User: Which surface of the target does this minibinder cover? The target is a DUF5830 family protein from Halobacteria.

Target sequence: MDERVELGLALLERLEYESLPLPEVVDRIETVTNDPIVTRTILDEAELRGLIEREEGIVRVKSRQYVRFEEQVVTKEGDFSCRRCGSSLSTGYFLKLEGGELGPFGSSCIRKVTGRE

Starting binder: MRALLLQNPEFREFFEEYWDLFEDYFAATGAAGLSDDEIEEAFEKFFPLFLSLFERRLRRRRRRR

Modelled complex:
Amino acid sequence: MDERVELGLALLERLEYESLPLPEVVDRIETVTNDPIVTRTILDEAELRGLIEREEGIVRVKSRQYVRFEEQVVTKEGDFSCRRCGSSLSTGYFLKLEGGELGPFGSSCIRKVTGRE
Amino acid sequence: MRALLLQNPEFREFFEEYWDLFEDYFAATGAAGLSDDEIEEAFEKFFPLFLSLFERRLRRRRRRR
């Protein structure tokens, strides 16, 4: 299985949302990959595994294995660009998932990606 | 419809990539039997979200350059 697919599935497994419109789910997946073929594979596999359900263009998130920030989020100092928004960062937030590490993010973007306020 | 934005080649390509995905997800929730007007109405609901996604992607590309 493609490493990008594994990382995308791990991300979807930990979303702290009840549901999201499809474009918002794609937004989070784009922090893993911009390849639409891989995006479709992630979504299809997630549905097959019961991690998500489709409902009128809305994606219902079924997993409740939310990110434990104190255990799964690591900060590093440096010179980064946020993987979600592209902003310059001096502190990067990295999310540790099964299948790999995702980041860097700014603090606001990692909260949006995971669904943690 | 957002015809002017769809005339932008970069946006059109981006939109067409995800329109097929959107239709697949809409059809799976019982869109079979919806009229063309009903499908268009559902699309208008999500269009601002697709536009936001596209703008964010462009911002990421510009910042990496």

Reply: It covers a helical face and neighboring loops and strands. Binder helix 2 lies across target V26, P36, R40 and L43. Helix 3 passes over target P21 and P23, then presents arginines to target D27, E30 and the loop around R84. All structures and binding effects here are computed rather than measured.

User: I'm planning to introduce E17D and L53V. E17, in helix 2, touches target P36; L53, in helix 3, touches target V26 and D27. What happens to binding?

Reply: Predicted binding increases, making this variant the reference, our best design so far. D17 keeps target P36, while V53 keeps D27 but loses V26. Shorter side chains may fit more comfortably, though neither swap is isolated.

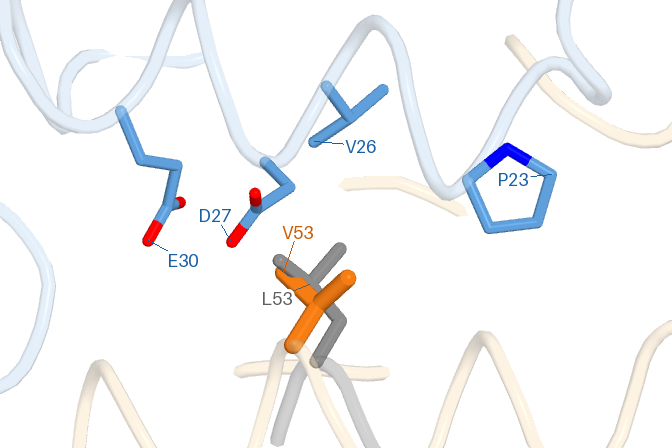
L53V beside target P23, V26, D27 and E30, with the old side chain gray, the new one orange and target residues blue. Each close-up shows one of several predicted models, with close polar atoms joined by dashes; only those that persist from model to model count as bonds in the text.

User: What's the binding outcome of L49V? This helix 3 leucine rests against target P21 and P23.

Reply: A large predicted reduction, so the reference stands. The variant has no reliable placement on the target. Shorter, beta-branched valine probably cannot cover the proline rings as leucine does.

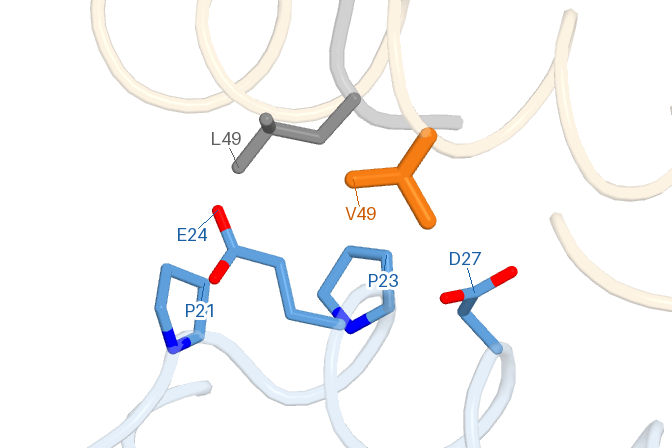
L49V near target P21, P23, E24 and D27.

User: Would Y25A, T29I and F43I be a step backward? Y25, in helix 2, contacts target L22, R54 and V59; the others currently make no lasting contact.

Reply: Yes, modelled binding worsens, and the swaps are dropped. A25 only grazes target G57, I29 meets target E56, and I43 stays off the interface. Losing the ring's contacts may cost something here, but the swaps come together.

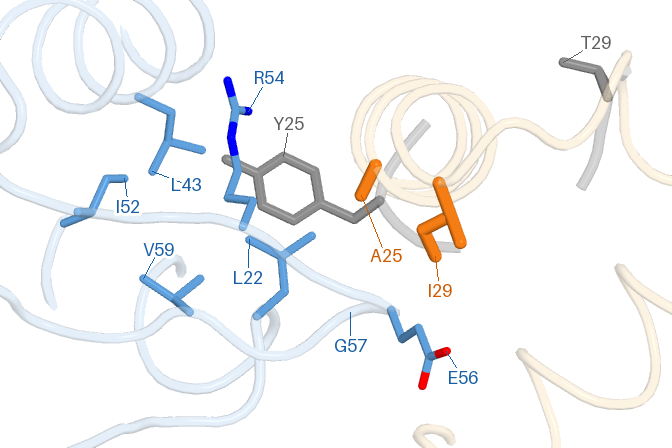
Y25A and T29I near target L22, R54, E56 and V59.

User: Is combining D24W, F46Q and R60Y likely to strengthen binding? D24 forms a salt bridge with target R40, and F46 touches target P21, P23, G57 and I58. R60 pairs with target E30 and hydrogen-bonds to the target's R84 backbone.

Reply: No, it is predicted to weaken it, so the reference stays. W24 lies against target R40, D44 and R54; Q46 keeps P23 and bonds to the G57 backbone; Y60 bonds to R83. These contacts probably fail to repay the lost charge pairs and aromatic packing.

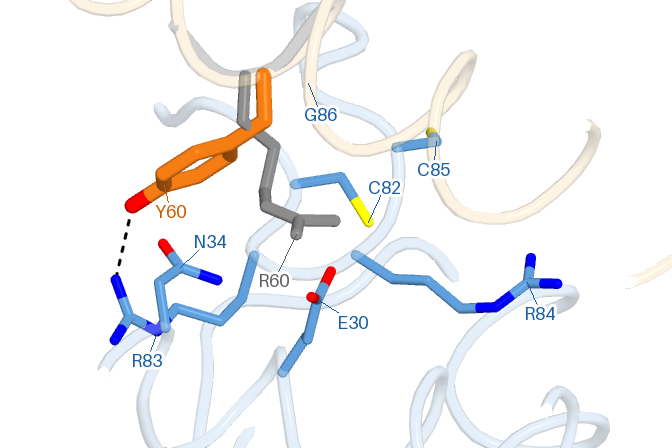
R60Y near target E30, R83, R84 and G86.

User: Are M1R, T29I and R63A harmful or helpful to the complex? Only R63, late in helix 3, has steady contacts, hydrogen-bonding to target G86 and S88.

Reply: Neither; the prediction is roughly neutral, and they are not kept. R1 and I29 make no steady contact, while A63 still touches target G86. The lost hydrogen bonds seem to contribute little.

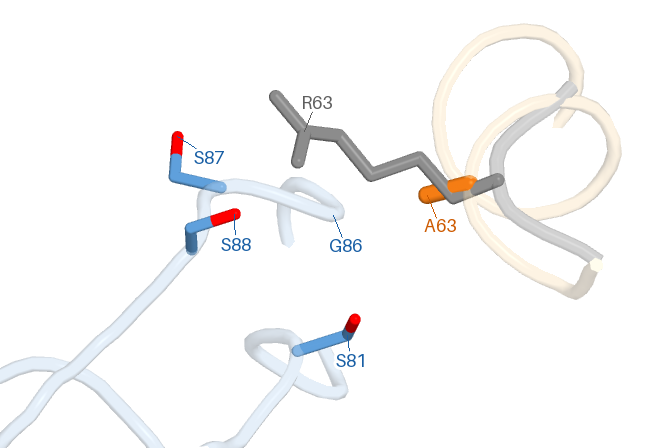
R63A near target S81, G86, S87 and S88.

User: Imagine a variant differing only by L49F and R57K. L49 covers the target prolines, and R57, in helix 3, pairs with target E30. How would its affinity compare?

Reply: Lower predicted affinity than the reference, which stays. F49 keeps both prolines and adds target E24, K57 keeps the salt bridge, and binder R63 loses its bond to target S88. The contacts don't clearly explain the decline; side-chain shape may matter.

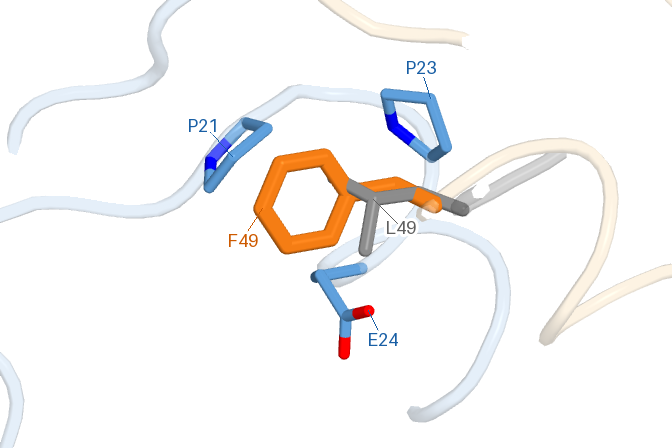
L49F beside target P21, P23 and E24.

User: I'm planning R60I alone, replacing the arginine that links target E30 and R84. What happens?

Reply: Computed binding decreases, so R60 stays. I60 merely brushes the target loop from R83 to G86. Isoleucine can form neither the salt bridge nor the side-chain hydrogen bond, which likely explains the loss.

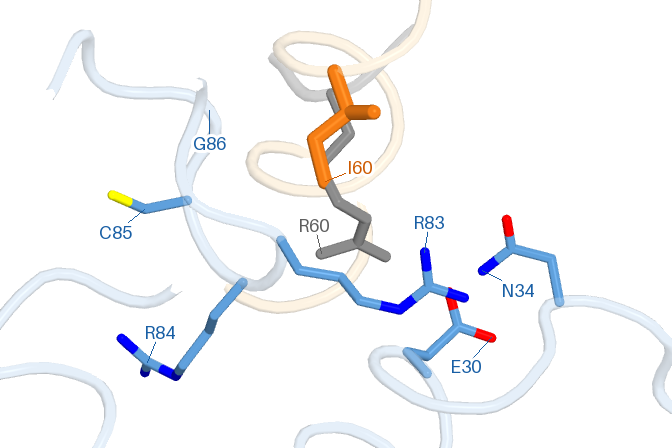
R60I near target E30 and the R83 to G86 loop.

User: What's the outcome of T29I, A32S and P48S? They sit in helix 2, the following loop and helix 3, none steadily touching the target.

Reply: A predicted improvement, and all three enter the reference. S32 just reaches target E56. Elsewhere, binder D20 replaces D24 as the partner of target R40, Y25 trades target R54 for G57, and R57 bonds to the target's N34 backbone. The benefit may be indirect, perhaps from removing a proline within a helix.

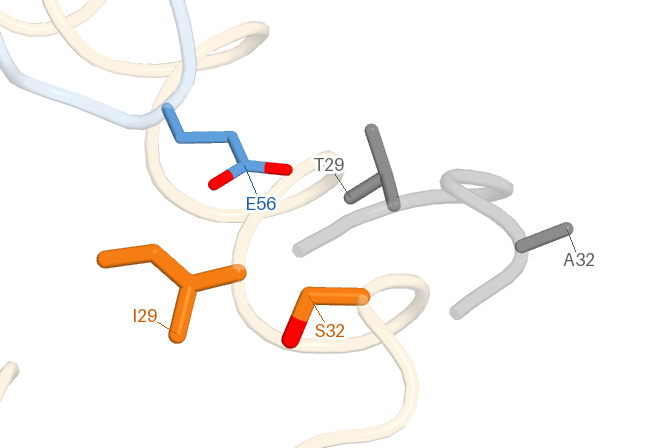
T29I and A32S near target E56, with the old binder laid onto the new pose.

User: Would R57Y with R63K be a step backward? R57 engages target E30 and N34; R63 bonds to target S81, G86 and S88.

Reply: Yes, predicted binding worsens sharply, and both are dropped. Y57 touches only target N34, K63 bonds only to S81, and binder L49 and F50 lose proline contacts. Since removing R63 was tolerated earlier, the lost E30 salt bridge is the likelier cause.

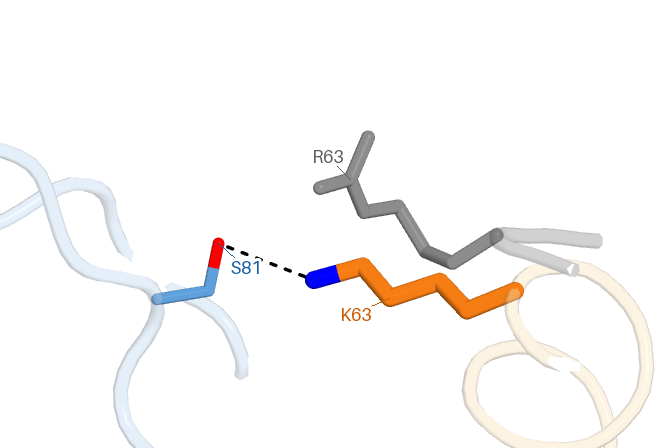
R63K near target S81, with the old binder laid onto the new pose.

User: Is the combination R56I, R60L and R63A likely to strengthen binding? R56, in helix 3, pairs with target D27 and lies against R84 and C85. R60 holds target E30 and R84, and R63 the stretch around target G86.

Reply: No, it is expected to weaken it greatly, leaving the reference unchanged. No trustworthy bound arrangement emerges. Nonpolar side chains probably leave the target's acidic patch without enough partners.

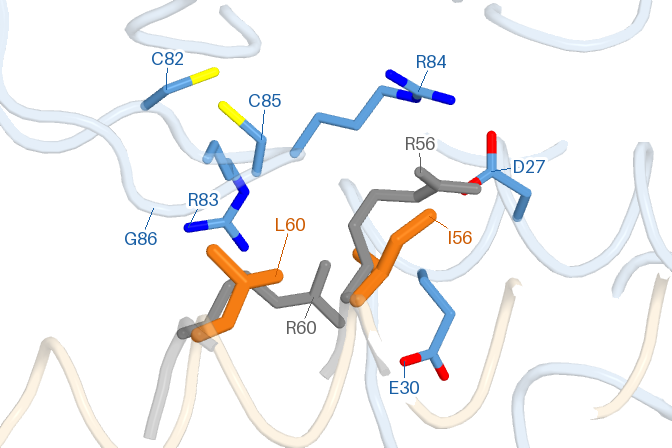
R56I and R60L near target D27, E30 and R84, with the variant laid onto the earlier design's pose.

User: Are R56K and R60H harmful or helpful? These arginines pair with target D27 and E30, respectively.

Reply: Very harmful in the prediction, so both arginines stay. K56 bonds to the target's R84 backbone instead of pairing with D27, and H60 hardly reaches target N34. Lysine keeps the charge and histidine is mostly neutral, but neither keeps its salt bridge, suggesting that arginine's reach and broad charged tip matter.

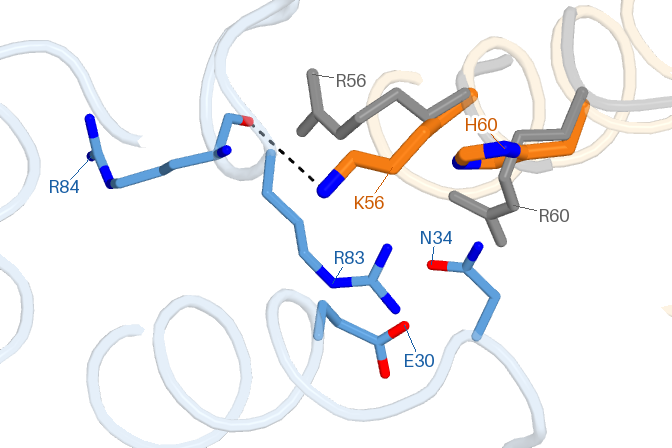
R56K and R60H near target E30, N34, R83 and R84, with the old binder laid onto the new pose.

User: Imagine only R63L, replacing the arginine bonded to target S81, G86 and S88. How would affinity compare?

Reply: Predicted affinity is comparable, and the reference stays. L63 simply leans on target G86. This isolated swap supports the idea that those peripheral hydrogen bonds are dispensable.

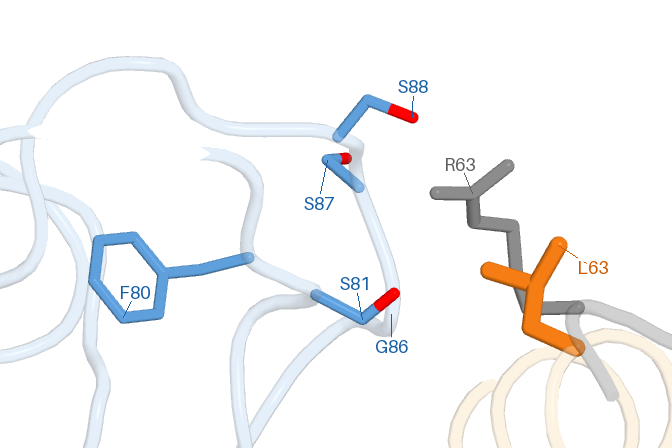
R63L near target S81, G86, S87 and S88.

User: I'm planning F43I by itself. This helix 3 residue has no stable target contact. What happens?

Reply: Modelled binding increases, and I43 joins the reference. It still makes no steady contact, but binder L21 regains target R40 as D20 loses its salt bridge there, and R63 picks up target S87. Altered packing within the binder may be responsible. The same swap appeared in a variant that fared worse, so a group's result need not describe each member.

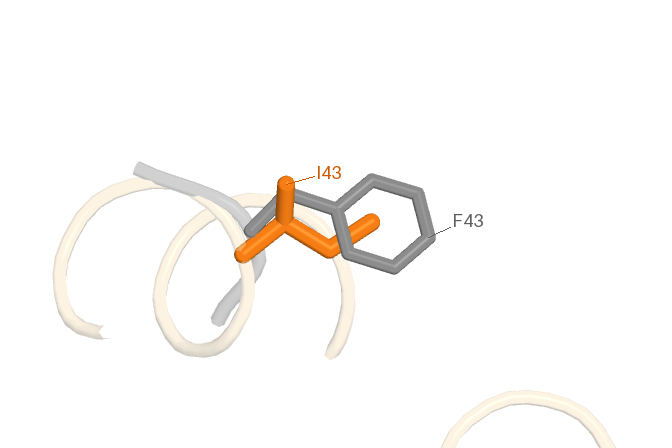
F43I, with no target residue close enough to be drawn.

User: What's the outcome of L51G, R63A and R65Q? L51, in helix 3, and terminal R65 lack steady contacts; R63 touches target G86, S87 and S88.

Reply: An improvement in predicted binding, and all are carried forward. A63 retains only target G86, while G51 and Q65 stay off the interface. The contacts don't account for the gain, particularly as glycine usually destabilizes helices.

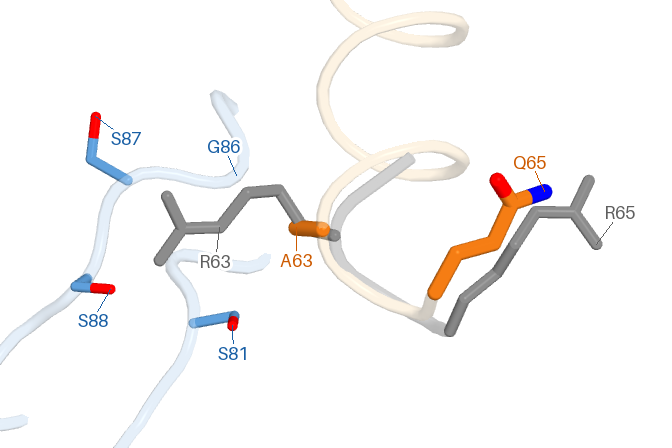
R63A and R65Q near target S81, G86, S87 and S88.

User: Would Y25A with S52D be a step backward? Y25 now touches target E56 and G57; S52, in helix 3, has no lasting contact.

Reply: No, a predicted step forward, giving a new reference. A25 skims target L22, E56 and G57, D52 makes no steady contact, and binder I29 settles against target E56. Unlike in the earlier Y25A variant, the tyrosine has already lost its original partners, so removing it may cost less. Either swap could supply the gain.

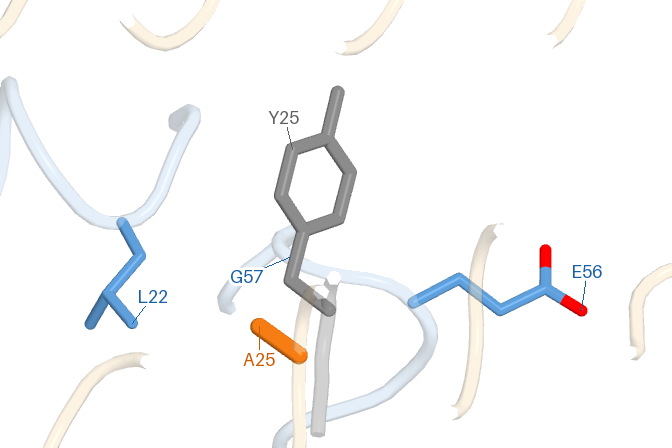
Y25A near target L22, E56 and G57.

User: Are F46Y, R56V and R57Q likely to strengthen binding? F46 rests on target P23, while R56 and R57 pair with target D27 and E30.

Reply: No, the prediction is far weaker, and none is kept. The binder's position becomes uncertain. Removing both positive charges is the plausible cause, though the added hydroxyl at position 46 cannot be judged separately.

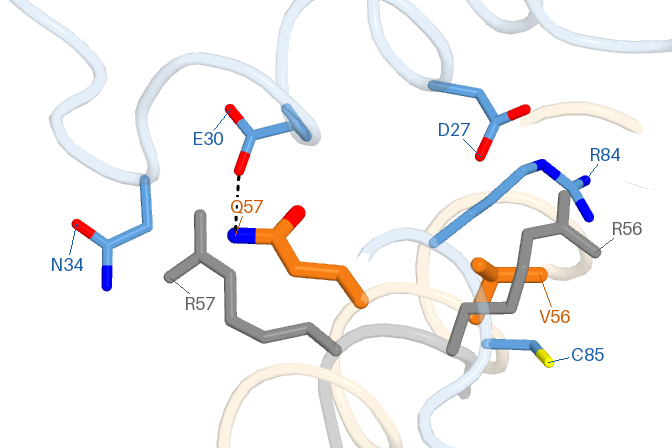
R56V and R57Q near target D27, E30, N34 and R84.

User: Are D17Y, D20Q and A25N, all in helix 2, harmful or helpful? D17 touches target P36, D20 grazes target R40, and A25 sits lightly by target L22, E56 and G57.

Reply: Harmful to computed binding, so the reference holds. Y17 and Q20 keep similar contacts, and N25 meets target L22 and bonds to the G57 backbone. However, binder Y18 loses target T39, and I29 loses target E56. The larger side chains may nudge the helix out of place.

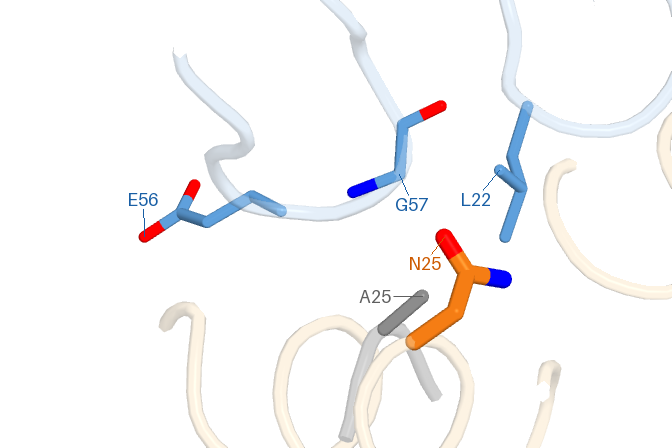
A25N near target L22, E56 and G57.

User: Which design is best overall, and what does this target want?

Reply: The reference reached with Y25A and S52D, predicted to bind far better than the start. It also carries E17D, T29I, A32S, F43I, P48S, L51G, L53V, R63A and R65Q.

Final binder: MRALLLQNPEFREFFEDYWDLFEDAFAAIGASGLSDDEIEEAIEKFFSLFGDVFERRLRRRRARQ

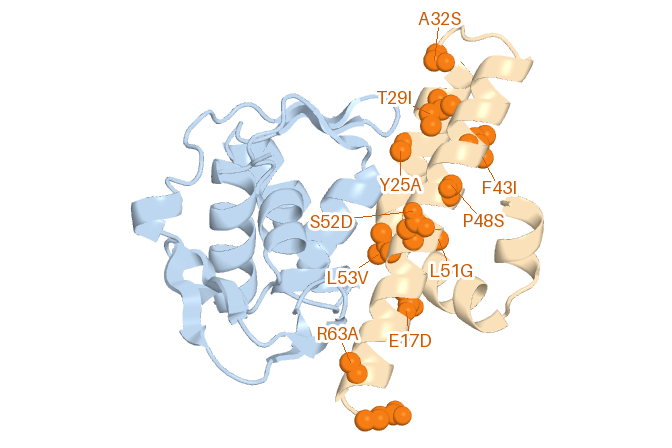
The final complex, with the target pale blue, the binder pale orange and side chains that differ from the start as orange spheres.

The predictions favor arginines at binder positions 56, 57 and 60, facing target D27 and E30 and reaching the N34 and R84 backbones. They also favor leucine at 49 over target P21 and P23, flanked by F46 and F50. On helix 2, the modelled interface retains Y18, which bonds to target E30, and nonpolar L21 and F22 against target L43 and V26, though these three are never swapped.

Alanine suffices at binder positions 25 and 63 in the final context, and isoleucine is preferred to phenylalanine at 43, away from the interface. The predictions argue against shortening L49 to valine, replacing the three key arginines, even in variants using lysine, or trading their salt bridges for extra surface contact.